# Shaping a minibinder for a pilus assembly chaperone

The binder covers a stretch of target surface built around a β-strand rich in leucine and valine, with backbone groups available for pairing. An asparagine-bearing loop leads into that strand, and a segment from nearer the target's N-terminus supplies further contacts. The target is a pili assembly chaperone N-terminal domain-containing protein from Acidobacteriota.

Target sequence: MRKIWGAAAVVLAILAGATVSRAQTVSPVILEYREKAKGSFQITNDTVVPMSVSVEPRSFSVDPEGNPKFRKLDEQIKVRLSSTSFRLGPRQTFTIFYDATAQKLPVWFTIYSTVTGPPNPNGLQLAVELPHTVYLLTKKPFAREAVAVLSANFKTTPAPAVEAEIDSRSPDFARVQLVQLFSGAQKQEYGGFPLFPGQHRLLSLEWQLPGAPQRMVLVFEKFKVEQVITTGSPAPHGDAPSAKISP

Starting minibinder, 67 residues: MKKRILFIKPEVELEKELLDDLSDFLKKRKKYFKFNEEYRVPFKNIIFILKRIGDNKFSIFGLEVLD

The two are predicted to dock like this:
């Protein structure tokens, strides 16, 4: 027992030392619905400290680099929340239910949960805004022909990268699942992103393999868009920022 | 290489120890933050996107994980 107890004590100390204390989380972060939503998400306080939570939906738009800019929820979007203000006790999980509809589709918004703890011993109070992003989409399939790749150029300075310019010429939303660059049999993959109605989207995709990529593929749920990559400077648009994840 | 990650993906987890350390960092420098202005604050391997919303209160509404 003493030797086994000593092993158990070491195991407990290692597990305690290896345990990562998580603060607060929201799950899931993104949901996509056809036409209207009847959904939920969970907020977890994985600390020993009680928290105050406030919940608010916000509309947003994105710039060409994919950065969101939030605003007051658009009046044409109706969102009902099961709760907008509550206390979240130590290690407690709380489920928020919502209904969402809109007069015109597609629309998107983020339900922000602002989680505020008591002041730290230093007197500073820190709030964390956790997103649950909702898309209300049409049932219409997104037409492959509405995606226009205006340019895709490989540059070596300041570092090897493909810079691309993409238009959506559709009133509908689609999600690029992933992006692929090819140089013969060699492939490099990049995370996807939302492509919003009428969006002008700029991509910068670092290339880390030998040689030059020759082909870019945008992978959607039901189709692919392929583009031959050229070597040279992008004539009308200049260097694009790196590809970014939007809400 | 830089990545911008917003609070829109479940893979972004903020550890309590990290937030406590960030709190100390911000407290010592709070006078450099104007109210309700957005700042990009590098801290360890993360760029925090935050605002000062009170005398001793900050709100984090985005982050970007660096290599």
């Amino acid at each position: 027992m003493r030797k086994i107890w000593g092993a158990a004590a070491v195991v407990l100390a290692i597990l305690a030392g290896a345990t990562v204390s998580r603060a607060q989380t929201v799950s899931p972060v993104i949901l996509e619905y056809r036409e209207k939503a009847k959904g939920s998400f969970q907020i977890t306080n994985d600390t020993v400290v009680p928290m105050s939570v406030s919940v608010e939906p916000r509309s947003f738009s994105v710039d060409p680099e994919g950065n969101p800019k939030f605003r007051k929820l658009d009046e044409q979007i109706k969102v009902r929340l099961s709760s907008t203000s509550f206390r979240l006790g130590p290690r407690q999980t709380f489920t928020i239910f919502y209904d969402a509809t809109a007069q015109k589709l597609p629309v998107w918004f983020t339900i922000y949960s602002t989680v505020t703890g008591p002041p730290n011993p230093n007197g500073l109070q820190l709030a964390v805004e956790l997103p649950h992003t909702v898309y209300l989409l049409t049932k219409k399939p997104f037409a492959r022909e509405a995606v226009a790749v205006l340019s895709a150029n490989f540059k070596t300075t300041p570092a090897p990268a493909v810079e691309a310019e993409i238009d959506s010429r559709s009133p509908d939303f689609a999600r690029v699942q992933l992006v692929q660059l090819f140089s013969g049999a060699q492939k490099q993959e990049y995370g996807g992103f939302p492509l919003f109605p009428g969006q002008h989207r700029l991509l910068s995709l670092e290339w880390q393999l030998p040689g030059a990529p020759q082909r870019m593929v945008l992978v959607f749920e039901k189709f692919k868009v392929e583009q031959v990559i050229t070597t040279g400077s992008p004539a009308p648009h200049g260097d694009a920022p790196s590809a970014k994840i939007s809400p | 290489m830089k990545k911008r990650i917003l609070f829109i993906k479940p893979e972004v987890e903020l550890e309590k120890e990290l937030l406590d350390d960030l709190s100390d960092f911000l407290k010592k420098r709070k006078k450099y933050f104007k109210f309700n202005e957005e700042y990009r604050v590098p801290f360890k391997n993360i760029i925090f996107i935050l605002k000062r919303i009170g005398d001793n209160k900050f709100s984090i509404f985005g982050l970007e994980v660096l290599d």

Structures and outcomes alike come from computational prediction, and nothing here is measured. Each round makes one or two swaps in the binder and compares the new design with the running best.

## Round 1: Ile8→Asp

Would the binder be predicted to bind better or worse after Ile8→Asp?

Result: Better. In this binder loop, isoleucine rests against target Pro131, Ile245 and Pro247. With aspartate the pose shifts: the side chain lies against target Ile30, Thr133 and Pro194, hydrogen-bonds to Tyr135 and forms a salt bridge with Arg175. A carboxylate suits a site offering both a hydroxyl and a positive charge, which probably explains the gain. The swap is kept.

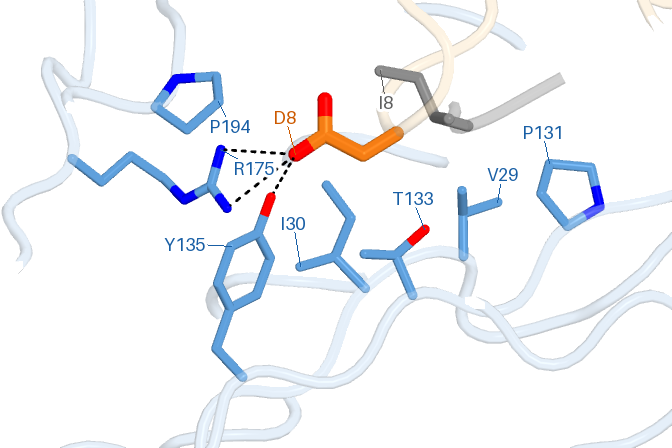
Ile8→Asp, with the old side chain gray, the new one orange, and target residues including Ile30, Tyr135 and Arg175 blue. In every panel, a dashed line is a polar contact in that particular model; the text counts only contacts that most of the models share.

## Round 2: Asp8→Tyr

Rate Asp8→Tyr for predicted binding: helps, hurts, or neutral?

Result: Hurts. Tyrosine gives up the links to target Tyr135 and Arg175 and finds no lasting partner. The binder moves, and its Leu14 loses a backbone hydrogen bond with target Ala23. A large neutral ring appears to be a poor substitute for a compact acid. Asp8 stays.

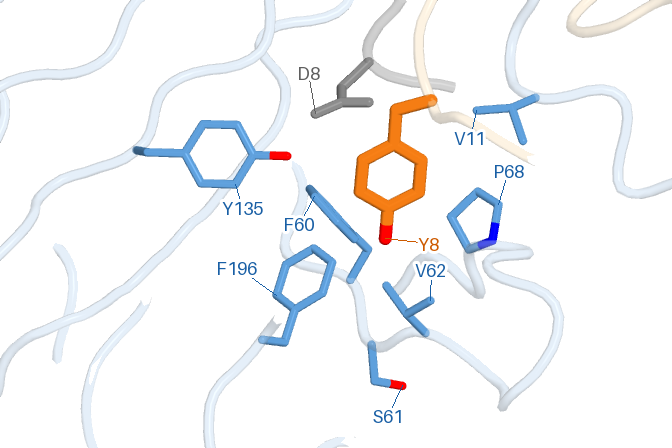
Asp8→Tyr, shown with target Phe60, Pro68, Tyr135 and Phe196.

## Round 3: Asp20→Met + Phe58→Thr

Could Asp20→Met + Phe58→Thr cost the binder some of its grip on the target?

Result: Yes, the predicted grip loosens greatly. Beforehand, the binder's helical Asp20 only grazes target Asn120, while its strand residue Phe58 leans on target Leu124 and pairs through the backbone with Gln125 and Ala127. Afterward, the binder cannot be placed reliably. Losing the ring beside target Leu124 is a plausible cause, but neither swap is tested alone. Both are dropped.

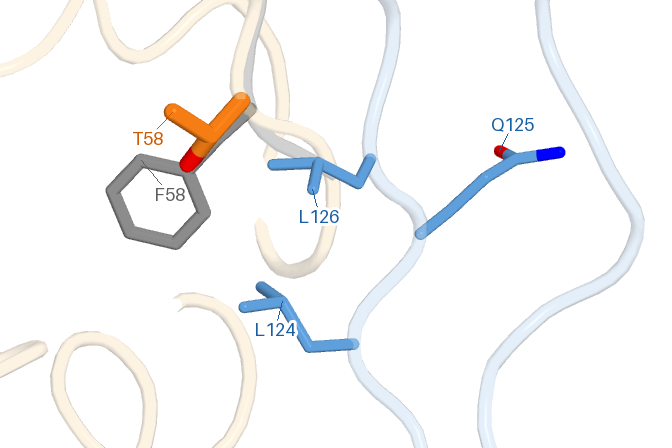
Phe58→Thr, shown with target Leu124, Gln125 and Leu126.

## Round 4: Ser23→Ile

Should we expect better or worse binding after Ser23→Ile?

Result: Worse, apparently. From the binder's helix, Ser23 hydrogen-bonds to target Asn120 and Asn122 and touches Leu126. Isoleucine has no hydroxyl to offer the asparagines, which may explain the loss, although the new pose is too uncertain to show its contacts. Ser23 stays.

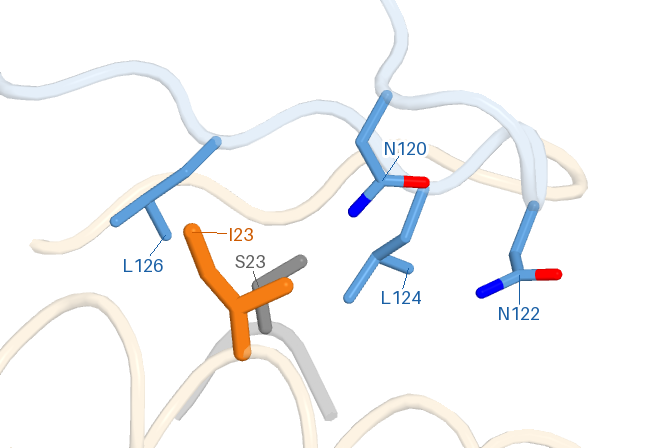
Ser23→Ile, shown with target Asn120, Asn122, Leu124 and Leu126.

## Round 5: Lys9→Gly

Is Lys9→Gly predicted to help, hurt, or be neutral?

Result: Helps. Lysine and glycine both merely brush target Val29 and Ile30, but the pose adjusts. Binder Asp8 now also nestles against target Tyr135, and binder Glu11 hydrogen-bonds to target Ser27 and touches Val29. Meanwhile, binder Leu26 leaves target Leu124. Glycine permits unusual backbone angles and may let this loop settle more closely. Gly9 joins Asp8 in the running best.

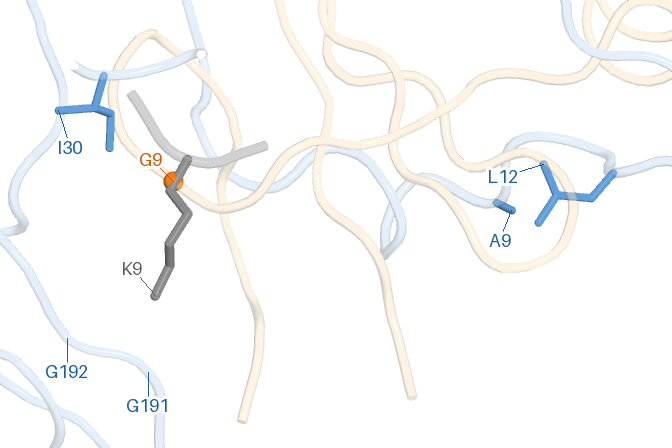
Lys9→Gly, shown with target Ile30, Gly191 and Gly192.

## Round 6: Leu14→His + Tyr39→Met

Could Leu14→His + Tyr39→Met weaken the binder's hold?

Result: Yes, the modelled hold weakens. In the binder's loop, His14 keeps leucine's backbone hydrogen bond with target Ala23 and adds a contact with target Val128. Binder position 39, in the second strand, has no lasting target partner before or after. These contacts do not explain the decline, and either swap could be responsible. Neither is kept.

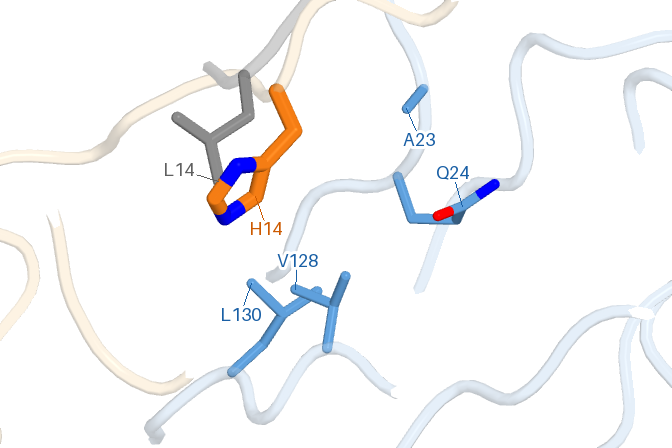
Leu14→His, shown with target Ala23, Gln24, Val128 and Leu130.

## Round 7: Glu38→Phe

Would predicted binding be better or worse after Glu38→Phe?

Result: Worse, apparently. Neither side chain at this binder loop position engages the target consistently. Binder Leu26 regains target Leu124, which offers no explanation for a loss. Trading a charge for an oily ring may suit the binder's own loop poorly, but that is conjecture. Glu38 stays.

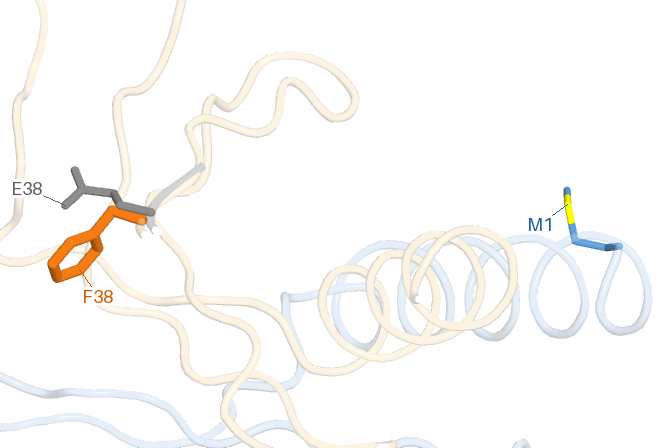
Glu38→Phe, shown with target Met1.

## Round 8: Asp8→Gln

Rate the expected effect of Asp8→Gln: helps, hurts, or neutral?

Result: Hurts, by a wide margin. Glutamine only skims target Thr133 and Tyr135, and the salt bridge to Arg175 is gone. As the pose changes, hydrogen bonds from binder Phe7 to target Thr133 and from binder Glu11 to target Ser27 also disappear. Glutamine is polar but longer and uncharged, so polarity alone seems insufficient here. Asp8 stays.

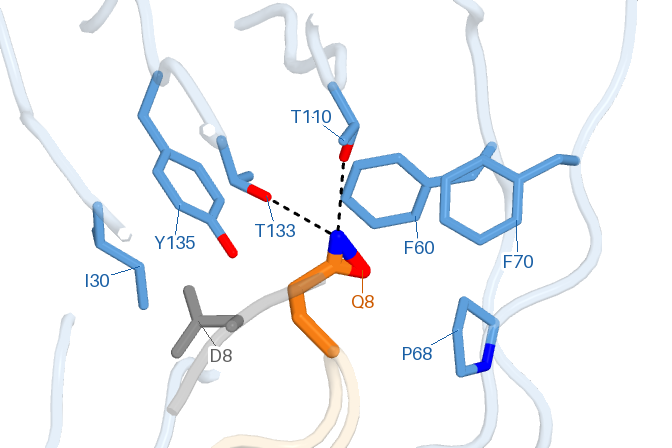
Asp8→Gln, shown with target Ile30, Thr133 and Tyr135.

## Round 9: Ser23→Ile

With Gly9 now in the binder, could Ser23→Ile cost it some grip?

Result: Yes, the computed grip loosens sharply. Isoleucine lies against target Leu124 and Leu126 but lacks serine's hydrogen bonds to Asn120 and Asn122. The binder shifts, its Asp24 loses a hydrogen bond to target Asn122, and its Lys16 loses backbone pairing with target Ser21. Added hydrophobic contact seems unable to repay the lost polar network, consistent with round 4. Serine is retained.

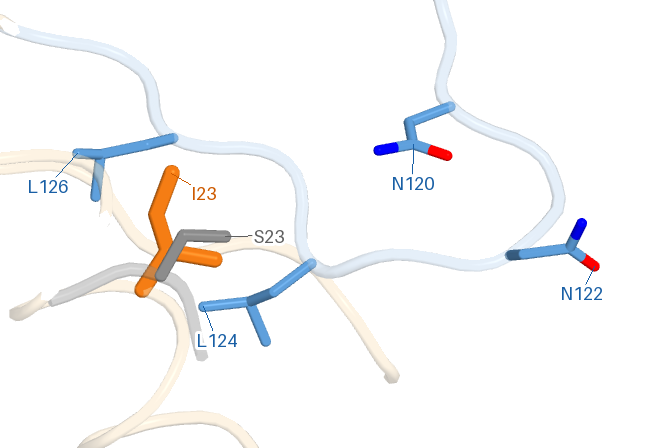
Ser23→Ile in the Gly9 binder, shown with target Asn120, Asn122, Leu124 and Leu126.

## Round 10: Phe43→Pro

Would the binder be expected to bind better or worse after Phe43→Pro?

Result: Worse, it seems. Neither residue holds a contact with the target, though binder Leu26 again picks up target Leu124. Position 43 lies in the binder's second strand, where proline removes both an aromatic ring and a backbone hydrogen-bond donor. The cost may therefore fall on the binder's own fold. The swap is dropped.

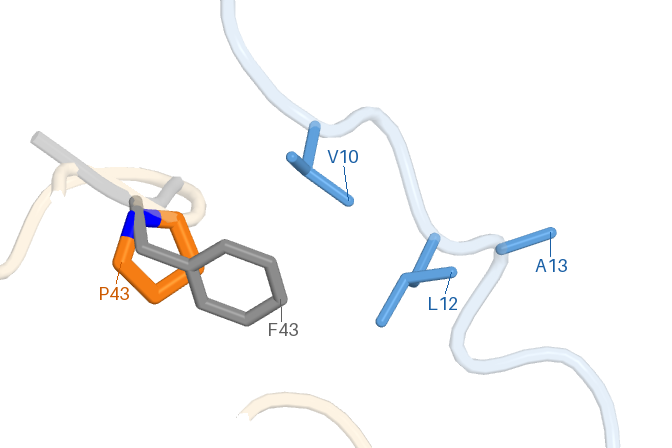
Phe43→Pro, shown with target Val10, Leu12 and Ala13.

## Round 11: Pro42→Gly

Does Pro42→Gly help predicted binding, hurt it, or leave it alone?

Result: Hurts. The pose moves, although this position in the binder's second strand has no stable target contact with either residue. The contacts give no reason for the loss. Replacing a rigid ring with flexible glycine might loosen the scaffold. Pro42 stays.

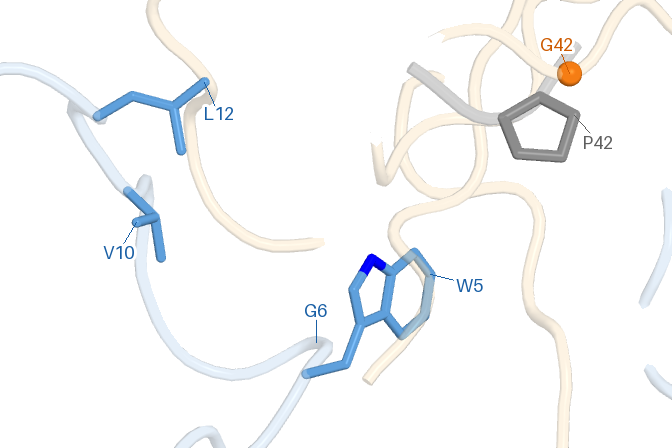
Pro42→Gly, shown with target Trp5, Gly6, Val10 and Leu12.

## Round 12: Glu37→Asn

Could Glu37→Asn cost the binder some of its hold on the target?

Result: No, the predicted hold stays about as before. Neither glutamate nor asparagine in this binder loop has a regular target partner. Both are comfortable in water, and the charge appears to matter little here. The running best keeps Glu37.

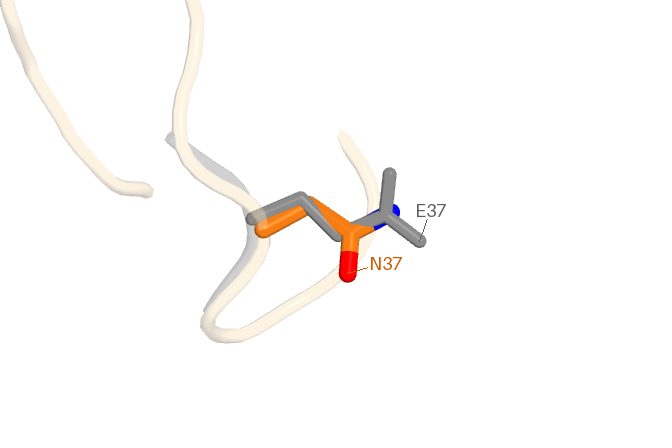
Glu37→Asn, with no target residue near enough to draw.

## Round 13: Leu6→Phe + Glu17→Met

Would modelled binding be better or worse after Leu6→Phe + Glu17→Met?

Result: Better. In the binder's loop, Leu6 grazes target Tyr112 and Pro131, while Phe6 grazes only Pro131. In the binder's helix, Glu17 brushes target Ala18, Thr19 and Val20, while Met17 makes no persistent contact. Such faint contacts do not account for the gain, and neither swap can be credited separately. Both are carried forward alongside Asp8 and Gly9.

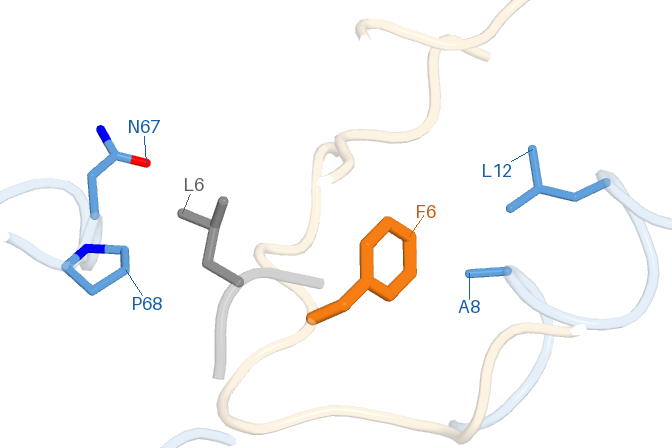
Leu6→Phe, shown with target Ala8, Leu12, Asn67 and Pro68.

## Round 14: Asp8→Val

Rate Asp8→Val for computed binding: helps, hurts, or neutral?

Result: Hurts, severely. Aspartate's contacts with target Ile30, Tyr135, Arg175 and Pro194 give way to no lasting contact at all. The binder repositions, losing the hydrogen bond from its Phe7 backbone to target Thr133 and the contact between its Ile60 and target Val128. Valine is fairly small, so compactness alone seems insufficient. Isoleucine, tyrosine, glutamine and valine all trail aspartate, which points to the carboxylate. Asp8 stays.

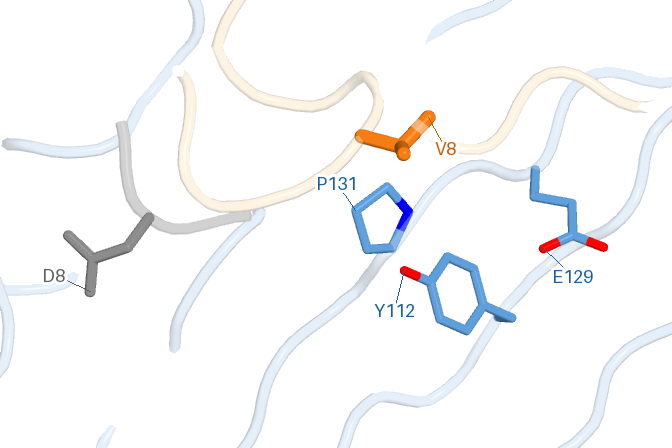
Asp8→Val, with the old binder overlaid on the new pose and target Tyr112, Glu129 and Pro131 drawn.

## Round 15: Gly62→Pro

Could Gly62→Pro loosen the binder's grip?

Result: No, the predicted grip tightens. Gly62, in the binder strand that pairs with the target, has no regular target contact, and proline only just reaches target Glu129. More happens elsewhere: binder Phe7, Leu26 and Phe61 gain contacts with target Pro131, Leu124 and Phe70, respectively, while binder Ser59 loses its hydrogen bond to target Glu129. Proline may restrain the backbone in a shape that favors this hydrophobic packing. The swap is kept.

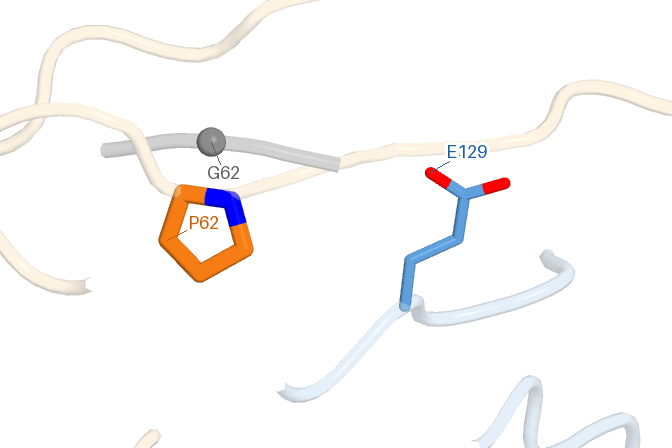
Gly62→Pro, shown with target Glu129.

## Round 16: Lys2→Arg

Would the binder be predicted to bind better or worse after Lys2→Arg?

Result: Neither, it should be similar. Lysine, in the loop at the binder's N-terminus, has no settled target partner, whereas arginine rests against target Tyr190. The positive charge is preserved, and the added contact seems to contribute little. The running best keeps Lys2.

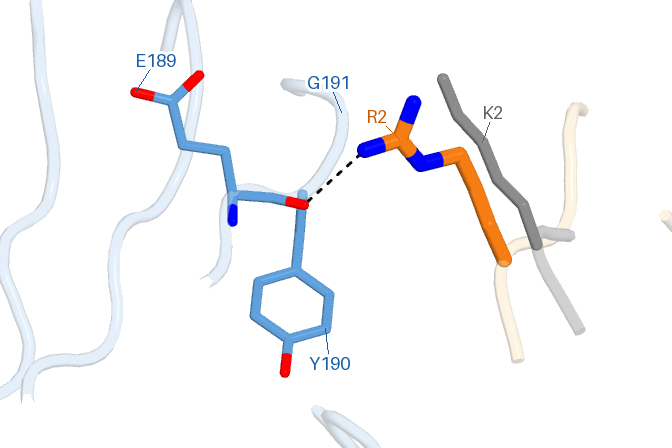
Lys2→Arg, shown with target Glu189, Tyr190 and Gly191.

## The resulting design

The overall best comes from round 15 and carries Leu6→Phe + Ile8→Asp + Lys9→Gly + Glu17→Met + Gly62→Pro. It is predicted to bind far better than the starting design, and its interface is modelled with confidence.

Final sequence: MKKRIFFDGPEVELEKMLLDDLSDFLKKRKKYFKFNEEYRVPFKNIIFILKRIGDNKFSIFPLEVLD

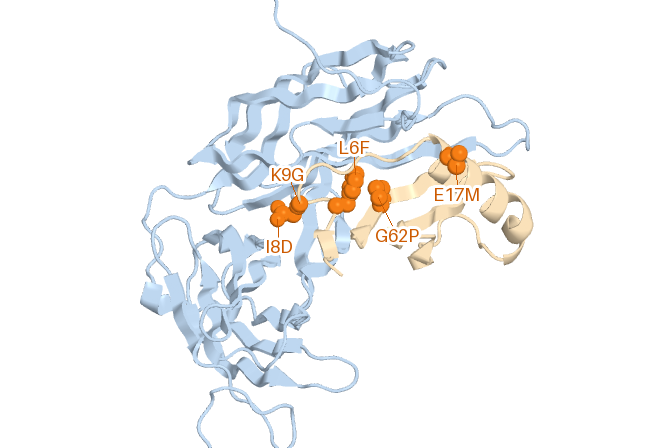
The whole final complex, with the target pale blue, the binder pale orange, and side chains that differ from the start as orange spheres.

## What this target wants from a binder

The predictions favor a short acidic side chain at binder position 8, where aspartate meets target Arg175 and Tyr135. Glycine is preferred to lysine next door, perhaps for its flexibility. In the same loop of the final model, binder Phe7 sits among target Phe60, Pro68, Phe70 and Pro131, binder Glu11 hydrogen-bonds to target Ser27, and binder Glu13 forms a salt bridge with target Arg22. These suggest a ring at 7 and acids at 11 and 13, though no round tests them.

At binder position 23, the predictions favor small, hydrogen-bonding serine facing target Asn120 and Asn122. Along the target's strand, binder Asn56, Phe58 and Ile60 pair through their backbones with target Gln125, Ala127 and Glu129. Large hydrophobic side chains at binder positions 58, 60 and 61 cover target Leu124, Leu126, Val128 and Phe70, and proline is favored over glycine at binder position 62.

The predictions argue against neutralizing binder Asp8, putting a bulky hydrophobic residue in place of Ser23, or repeating the paired swaps at 20 and 58 or at 14 and 39. They also counsel care away from the interface, since the swaps at binder positions 38, 42 and 43 all lower expected binding even though those residues hold no contact with the target.